The target is a STAS domain-containing protein from Methanobacteriaceae: MEITKNYNEKELTLNIEGRIDTITSQELDKEIQDEMGNFDSLTLDFSDVEYISSAGLRVLISTQKKLKADDIPFVITNVNDTIGEIFRMSGFDKILKIE

The starting binder is a 122-residue nanobody: QVQLVESGGGVVQPGRSLRLSCAASGFTLIDTLSGWYRQAPGKQRELVASILGPDAITNYADSVKGRFTISRDNSKNTMYLQMNSLKPEDTAVYYCATLIFGEEPGKVYMHWGQGTQVTVSS

Predicted starting complex, target first:
């Protein structure tokens, strides 16, 4: 899994490539936590994300909860059909902002 | 060896309660995405409630919010659905299910129980 950070002023975009599994979800969480307080909005670009596990879903939901508490916009973009179906089956497409 | 076994279904009058149980074996529920689904005659199967991971993050269909509660007892490896204030429109076969994530890329498996009938009629 590869993560590229791109700031546009206080807008952080993380471009994620590969798999978000039990091990790599911890890496994603760490990258987000390391930047916490430094951004006014967060976008996760899933254009190259092939797969997400239950651990990865927990990181997304936890991130949404934390950022909502501080009124920080959080968006997930470019989700493929397989991952979109996982969101719909879990009902998390109603909690997460997916564009 | 993965098994999900539902119990607790039955016939009840409107306004009454039922509690469904789903005993899991062959895997542990604590780190899964698991839930309850239902299918009424002539309708597609729909999500009722889900529970995710050690934090027990829950989600509910709008039609059951405030009436149904999903929970999990990790020591018994069992998931529950408490159904209060039952209505005739809750009549369906109820299934427990778990998304089991494979080790290989792109593999996601949904495992289903056999289903238990819930009928709400006067």
């Amino acid at each position: 899994m590869e993560i590229t950070k791109n700031y546009n002023e206080k807008e952080l975009t993380l471009n994620i490539e590969g798999r978000i599994d039990t091990i790599t979800s911890q890496e994603l969480d760490k990258e987000i936590q390391d930047e916490m307080g430094n951004f006014d909005s967060l976008t996760l670009d899933f254009s190259d994300v092939e797969y997400i596990s239950s651990a990865g879903l927990r990181v997304l939901i936890s991130t949404q909860k934390k950022l909502k508490a501080d009124d920080i916009p959080f968006v997930i973009t470019n989700v493929n059909d397989t991952i979109g179906e996982i969101f719909r089956m879990s009902g998390f497409d109603k909690i997460l902002k997916i564009e | 060896q993965v098994q999900l076994v539902e119990s607790g279904g039955g016939v009840v009058q409107p306004g009454r309660s039922l509690r469904l149980s789903c005993a899991a074996s062959g895997f542990t529920l604590i780190d899964t995405l698991s839930g309850w689904y239902r299918q009424a005659p002539g309708k597609q199967r729909e999500l009722v409630a889900s529970i995710l991971g050690p934090d027990a993050i829950t989600n509910y269909a709008d039609s059951v919010k405030g009436r149904f509660t999903i929970s999990r007892d990790n020591s018994k490896n069992t998931m529950y659905l408490q159904m209060n204030s039952l209505k005739p429109e809750d009549t369906a076969v109820y299934y427990c299910a778990t998304l089991i994530f494979g080790e290989e890329p792109g593999k996601v498996y949904m495992h289903w129980g056999q289903g238990t009938q819930v009928t709400v009629s006067s």

The site on the target combines loop residues, including R19, D21, T22 and Y51 to S53, with helical ones, including S54, L57, R58, I86, M89, S90 and F92. The nanobody meets it with its three binding loops, CDR1 to CDR3, and part of its framework. Numbering is sequential along each chain rather than by an antibody scheme, and residues are the binder's unless marked as the target's. However plausible, the structures and binding effects here are all computed, not measured. Each step mutates the running best, initially the starting binder.

Problem 1. Is S50L with V108F a neutral change as far as binding goes?

Solution. Yes, it is predicted to be about neutral, and neither mutation is kept. In CDR2, L50 trades serine's hydrogen bond to the target's S90 backbone for contact with the target's F92 and I95. In CDR3, F108 rests against the target's I52 and I86, where valine only grazed the latter. The binder shifts and D31 and Y37 lose hydrogen bonds, perhaps cancelling the hydrophobic gains.

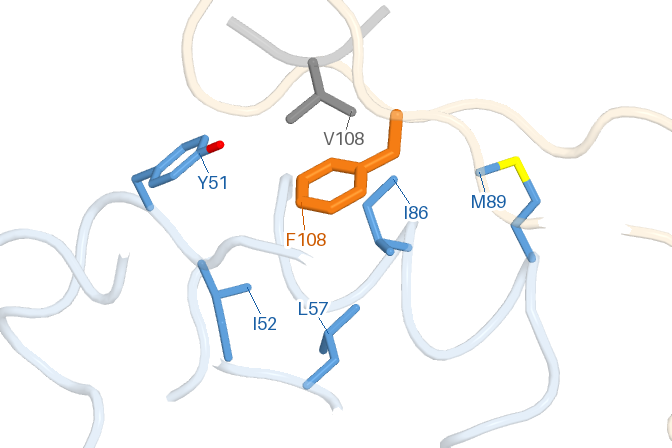
V108F near the target's Y51, I52 and I86, with the old side chain gray, the new one orange and target residues blue. Dashes in these pictures mark polar contacts in a single prediction; the discussion ignores those that don't recur across predictions.

Problem 2. Does D31N with T32P strengthen or weaken the complex?

Solution. It does neither in the prediction, so the running best stays. In CDR1, the backbone hydrogen bond from D31 to the target's S54 fades to a light touch. P32 brushes the same serine, where threonine had no steady contact. That hydrogen bond seems dispensable here.

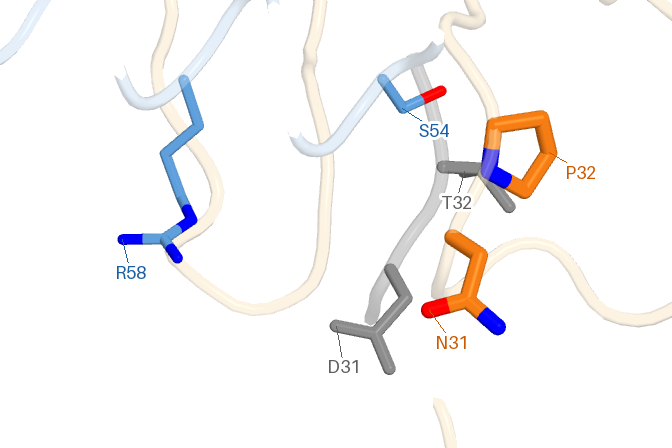
D31N and T32P beside the target's S54 and R58.

Problem 3. Assuming a variant with S50R and N59R were built, would it beat the running best?

Solution. Probably not; it is expected to fall far short. In CDR2, S50 hydrogen-bonds to the target's backbone at S90, and N59 does so at S90 and G91. The variant cannot be placed reliably, so its contacts are unknown. Two long, positive side chains may not fit where small polar ones approach the backbone.

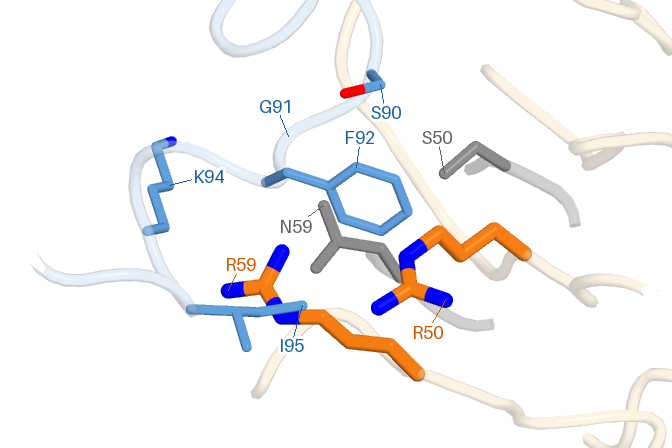
S50R and N59R with the target's S90, G91, F92 and K94.

Problem 4. Would swapping the running best for the L33Y, F101M variant improve our hit?

Solution. No, it is a lateral move by prediction and is not kept. In CDR1, Y33 exchanges leucine's contact with the target's S90 for the target's I86 and M89, and hydrogen-bonds to the target's backbone from I52 to S54. In CDR3, F101 covered the target's Y51 to S54, of which methionine retains only Y51. The binder shifts, and Y37 and S50 change hydrogen-bond partners, so gains and losses may balance.

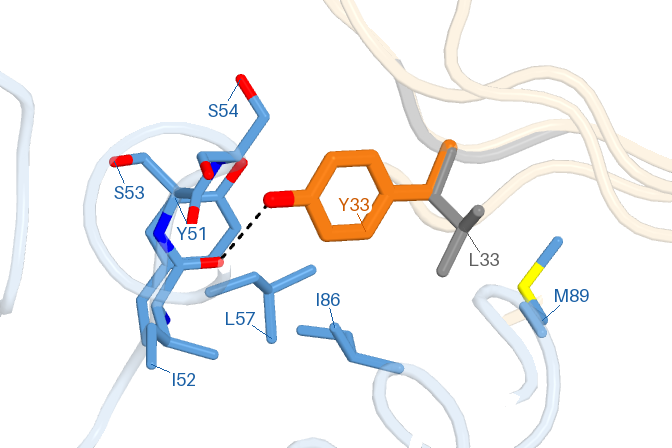
L33Y near the target's I52, S53, S54 and M89, with the old binder laid onto the new pose.

Problem 5. What consequence does G102D with P105A have for binding?

Solution. Predicted binding becomes stronger, and this variant is now the running best. Neither CDR3 position does much directly: glycine grazed the target's R19 and Y51, and proline its R19, while only a light touch from D102 to the target's Y51 remains. Their neighbor E103, however, gains contact with the target's D21 and hydrogen bonds to its T22. The pair may let the loop settle more favorably.

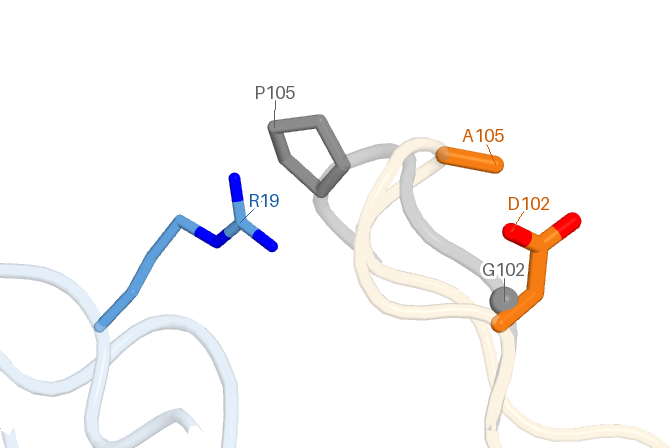
G102D and P105A beside the target's R19.

Problem 6. Is D31S with V108F neutral for binding?

Solution. No, it is predicted to be highly detrimental. D31 made a backbone hydrogen bond to the target's S54, and V108 lay against the target's Y51 and I86. No dependable arrangement emerges for the variant, so contacts cannot explain the loss. V108F was tolerated alongside S50L, which cautions against blaming its bulk alone.

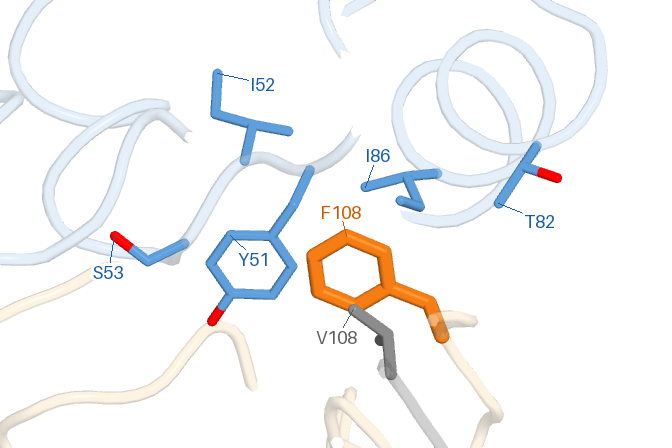
V108F among the target's Y51, I52, T82 and I86.

Problem 7. Do K107I and M110L together strengthen or weaken the complex?

Solution. They weaken the modelled complex and are dropped. In CDR3, I107 loses lysine's faint contact with the target's Y51, while L110 sits against the target's M89 as methionine did. These small differences do not explain the result.

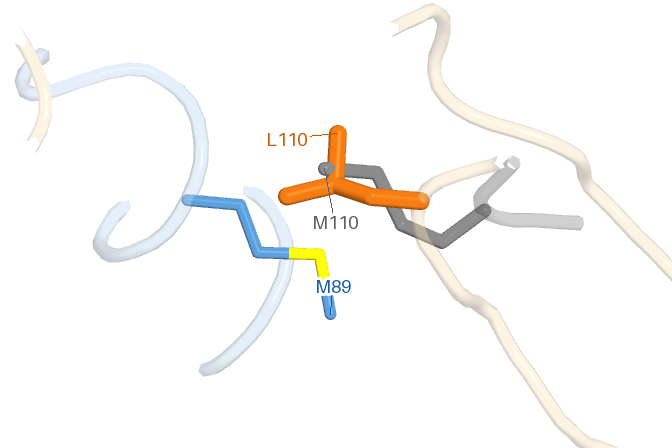
M110L next to the target's M89.

Problem 8. If the P54Y variant were built, would it outbind the running best?

Solution. Probably not; it is predicted to fall short. The CDR2 proline only skimmed the target's R58, whereas tyrosine lies against it and forms a hydrogen bond. Elsewhere, Y37 gains contact with the target's M89, but E103 loses contact with the target's D21. A richer local interaction may come at the expense of the fit elsewhere.

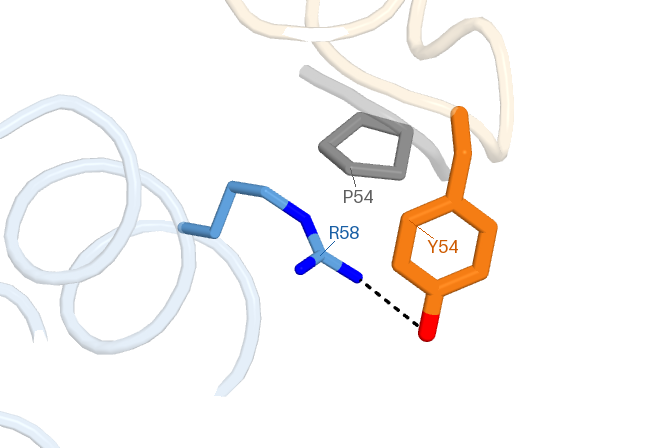
P54Y next to the target's R58.

Problem 9. Would replacing the running best with the E103R variant be an improvement?

Solution. No, it is a predicted setback. In CDR3, E103 nestled against the target's D21, T22 and Y51 and hydrogen-bonded to its T22 and R19. Arginine loses these interactions and brings a positive charge close to the target's R19. Both the lost bonds and the repulsion probably contribute.

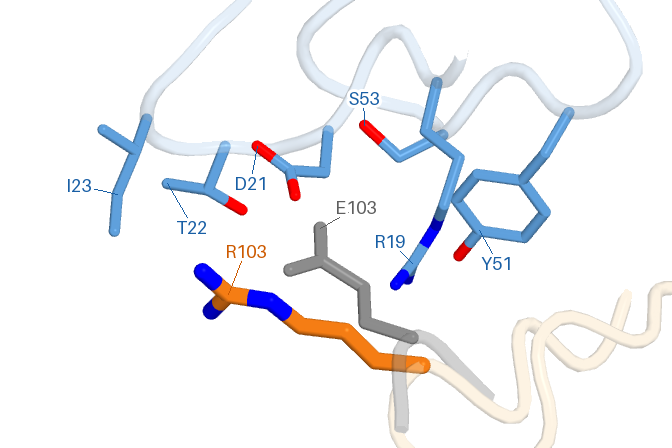
E103R with the target's R19, D21, T22 and Y51.

Problem 10. What do P54N and F101N together do to binding?

Solution. Computed binding is essentially unchanged, and the running best stays. N54 loses proline's slight touch on the target's R58. N101 replaces the ring's broad contact, across the target's I52 to S54 and L57, with contact at its S53 and hydrogen bonds to its S54. L33 moves onto the target's S54, L57 and R58, possibly compensating as Y37 and S50 lose hydrogen bonds.

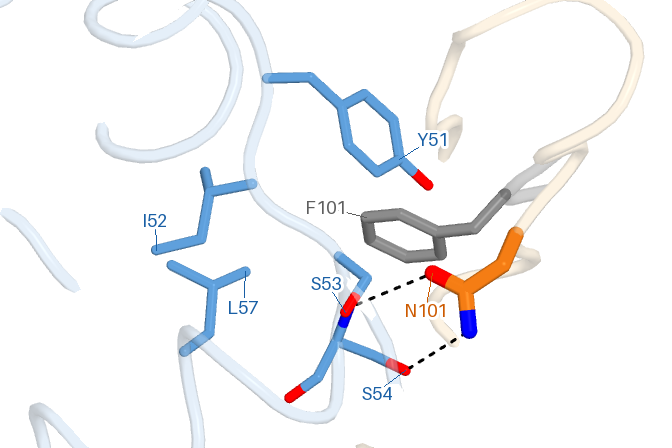
F101N near the target's I52, S53, S54 and L57.

Problem 11. Is E103D a neutral change as far as binding goes?

Solution. No, it is predicted to be highly beneficial and joins the running best. Aspartate, one carbon shorter, keeps the hydrogen bonds to the target's T22. It gives up a backbone bond to the target's R19 but bonds to the target's Y51 through both side chain and backbone. Elsewhere, D31 gains a hydrogen bond to the target's S54. The shorter acid apparently fits this loop better, although it too lies near the target's negative D21.

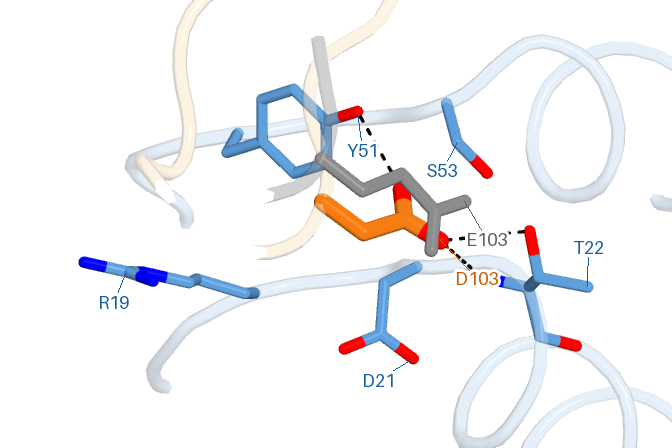
E103D with the target's R19, D21, T22 and Y51.

Problem 12. Does L52F with A105L tighten or loosen the complex?

Solution. It is predicted to loosen it. In CDR2, F52 meets the same target residues as leucine: S54, L57, R58 and F92. L105, like alanine, hardly reaches the target's R19. Y60 gains a backbone bond to the target's K94, but D31 loses its bond to the target's S54, and S50 and I57 lose contacts. The added bulk may disturb neighboring interactions.

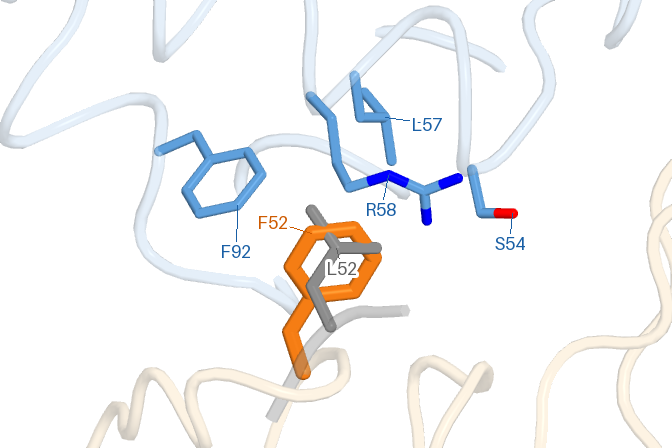
L52F among the target's S54, L57, R58 and F92.

Problem 13. Assuming the V108P, M110T variant were made, would it beat the running best?

Solution. Probably not; its predicted binding is far weaker. P108 keeps valine's contact with the target's Y51 but not with its I86. T110 still meets the target's M89, yet L99 and W112 lose hold of that residue. Poorer coverage of this hydrophobic patch is a likely cause.

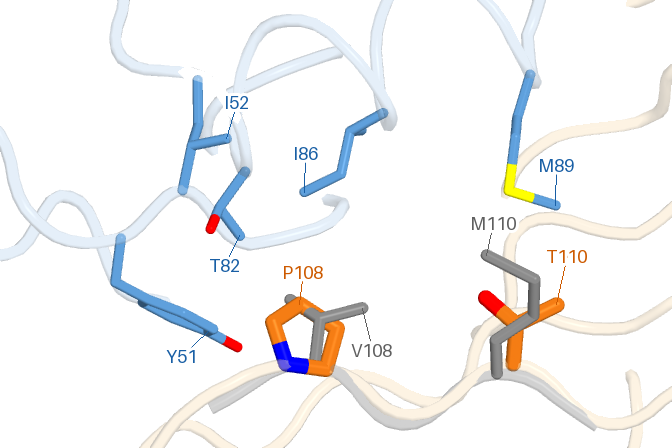
V108P and M110T with the target's Y51, I86 and M89.

Problem 14. Would swapping the running best for the L99I, M110T variant improve our hit?

Solution. Yes, an improvement is predicted, and both mutations are carried forward. In CDR3, I99 still touches the target's I86 and M89, and T110 its M89, so the contacts do not explain the gain. Side chains that branch near the backbone may steady the loop. Since M110T is acceptable here, V108P looks the likelier culprit in the previous step.

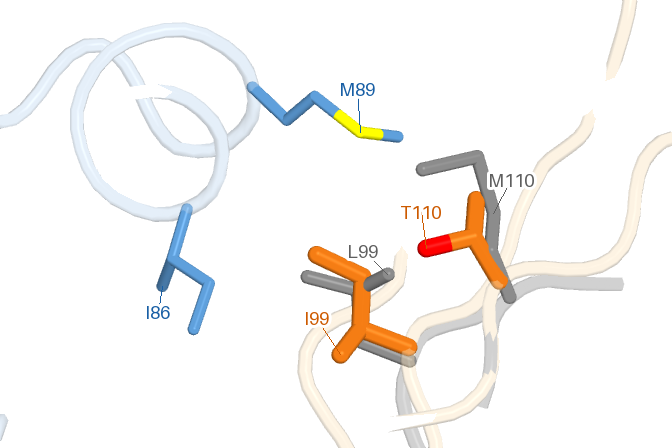
L99I and M110T beside the target's I86 and M89.

Problem 15. What consequence does D31S with D103K have for binding?

Solution. Predicted binding becomes much weaker. S31 loses aspartate's hydrogen bond to the target's S54 and its salt bridge with the target's R58. K103 touches the target's D21 and makes a backbone bond to its R19, but forfeits the bonds to its T22 and Y51. Removing either acid could be costly, and this step cannot separate the two.

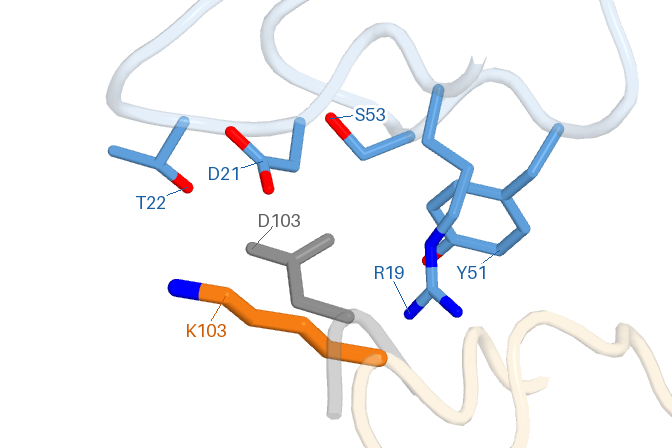
D103K with the target's R19, D21, T22 and Y51.

Problem 16. Is F101T with T110W a neutral change?

Solution. No, it is computed to be very detrimental. T101 reaches the target's Y51 and S53, abandoning the target's I52, S54 and L57, which the ring covered. W110 meets the target's M89 as threonine did, and D31 loses its salt bridge. Lost coverage, crowding by tryptophan or both may be responsible.

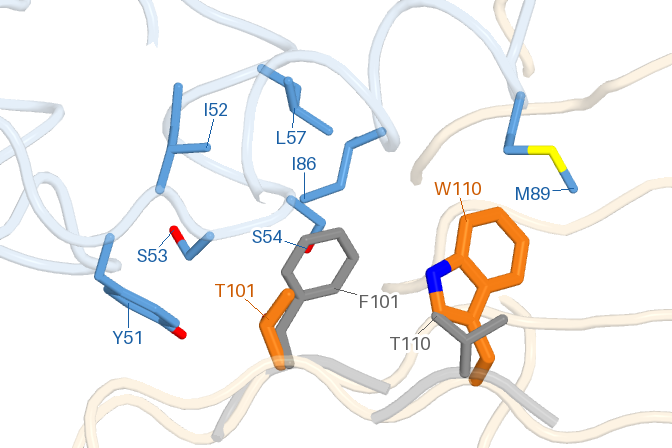
F101T and T110W with the target's Y51, S53, L57 and M89.

Problem 17. Does S50T strengthen or weaken the complex?

Solution. Neither, according to the prediction, so serine stays. Threonine retains a hydroxyl, the hydrogen bond to the target's S90 backbone and the contact with that residue. Framework L47 also reaches it, while N59 lets go of the target's G91, apparently an even trade.

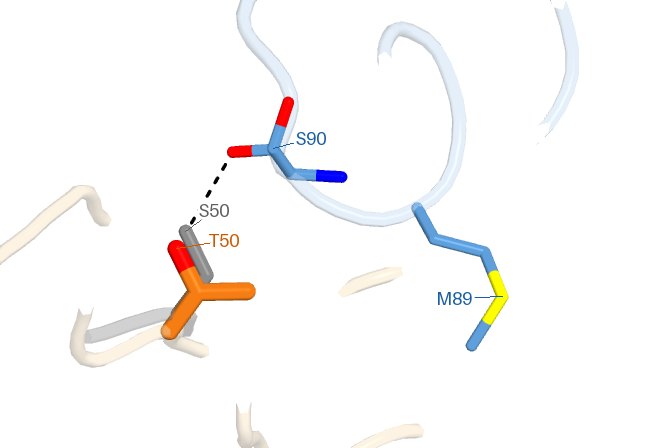
S50T beside the target's M89 and S90.

Problem 18. If the I57F variant were built, would it beat the running best?

Solution. Probably not; they are expected to be even, and isoleucine stays. In CDR2, the ring extends isoleucine's contact with the target's R58 to its I61 and F92. However, D31 loses its salt bridge and N59 some contact with the target's G91, which may offset the gain.

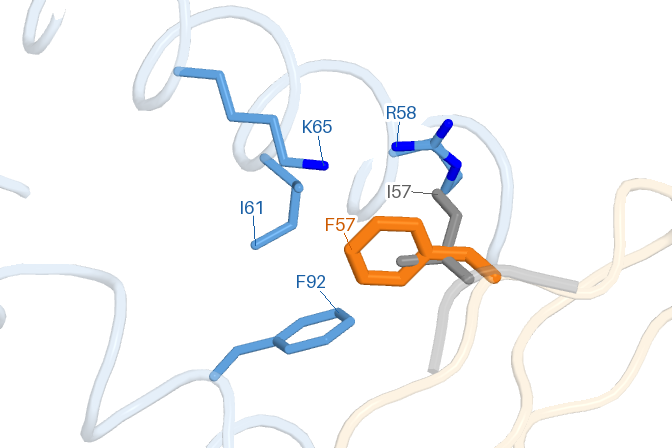
I57F near the target's R58, I61 and F92.

The best design overall carries L99I, G102D, E103D, P105A and M110T, and is predicted to bind far better than the start: QVQLVESGGGVVQPGRSLRLSCAASGFTLIDTLSGWYRQAPGKQRELVASILGPDAITNYADSVKGRFTISRDNSKNTMYLQMNSLKPEDTAVYYCATIIFDDEAGKVYTHWGQGTQVTVSS

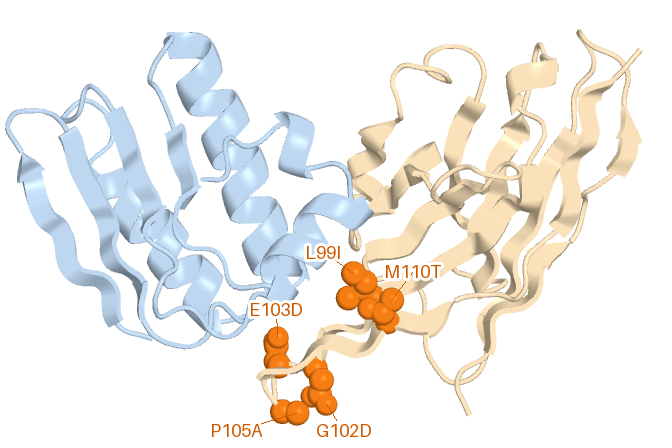
The whole final complex, with the target pale blue, the binder pale orange and side chains that differ from the start as orange spheres.

Against this target, the predictions most clearly favor a short acid at binder position 103, hydrogen-bonded to the target's T22 and Y51. Beside it they favor D102 and A105 as a pair. They also favor compact, branched side chains over the target's I86 and M89, supplied by I99, V108 and T110, with framework Y37 and W112 alongside.

The rest of the modelled interface rests on hydrophobic L52 and F101 around the target's S54 and L57, small polar residues at 50 and 59 facing the target's S90 and G91 backbone, and acidic D31 and D55 pairing with the target's R58. Positions 31, 50 and 101 accept some alternatives, though without gain.

The predictions disfavor a positive residue at 103, arginines at 50 and 59 together, tyrosine at 54 and probably proline at 108. None of the larger aromatic side chains tried brings a predicted improvement, alone or paired, so preserving the existing fit looks more useful than adding bulk.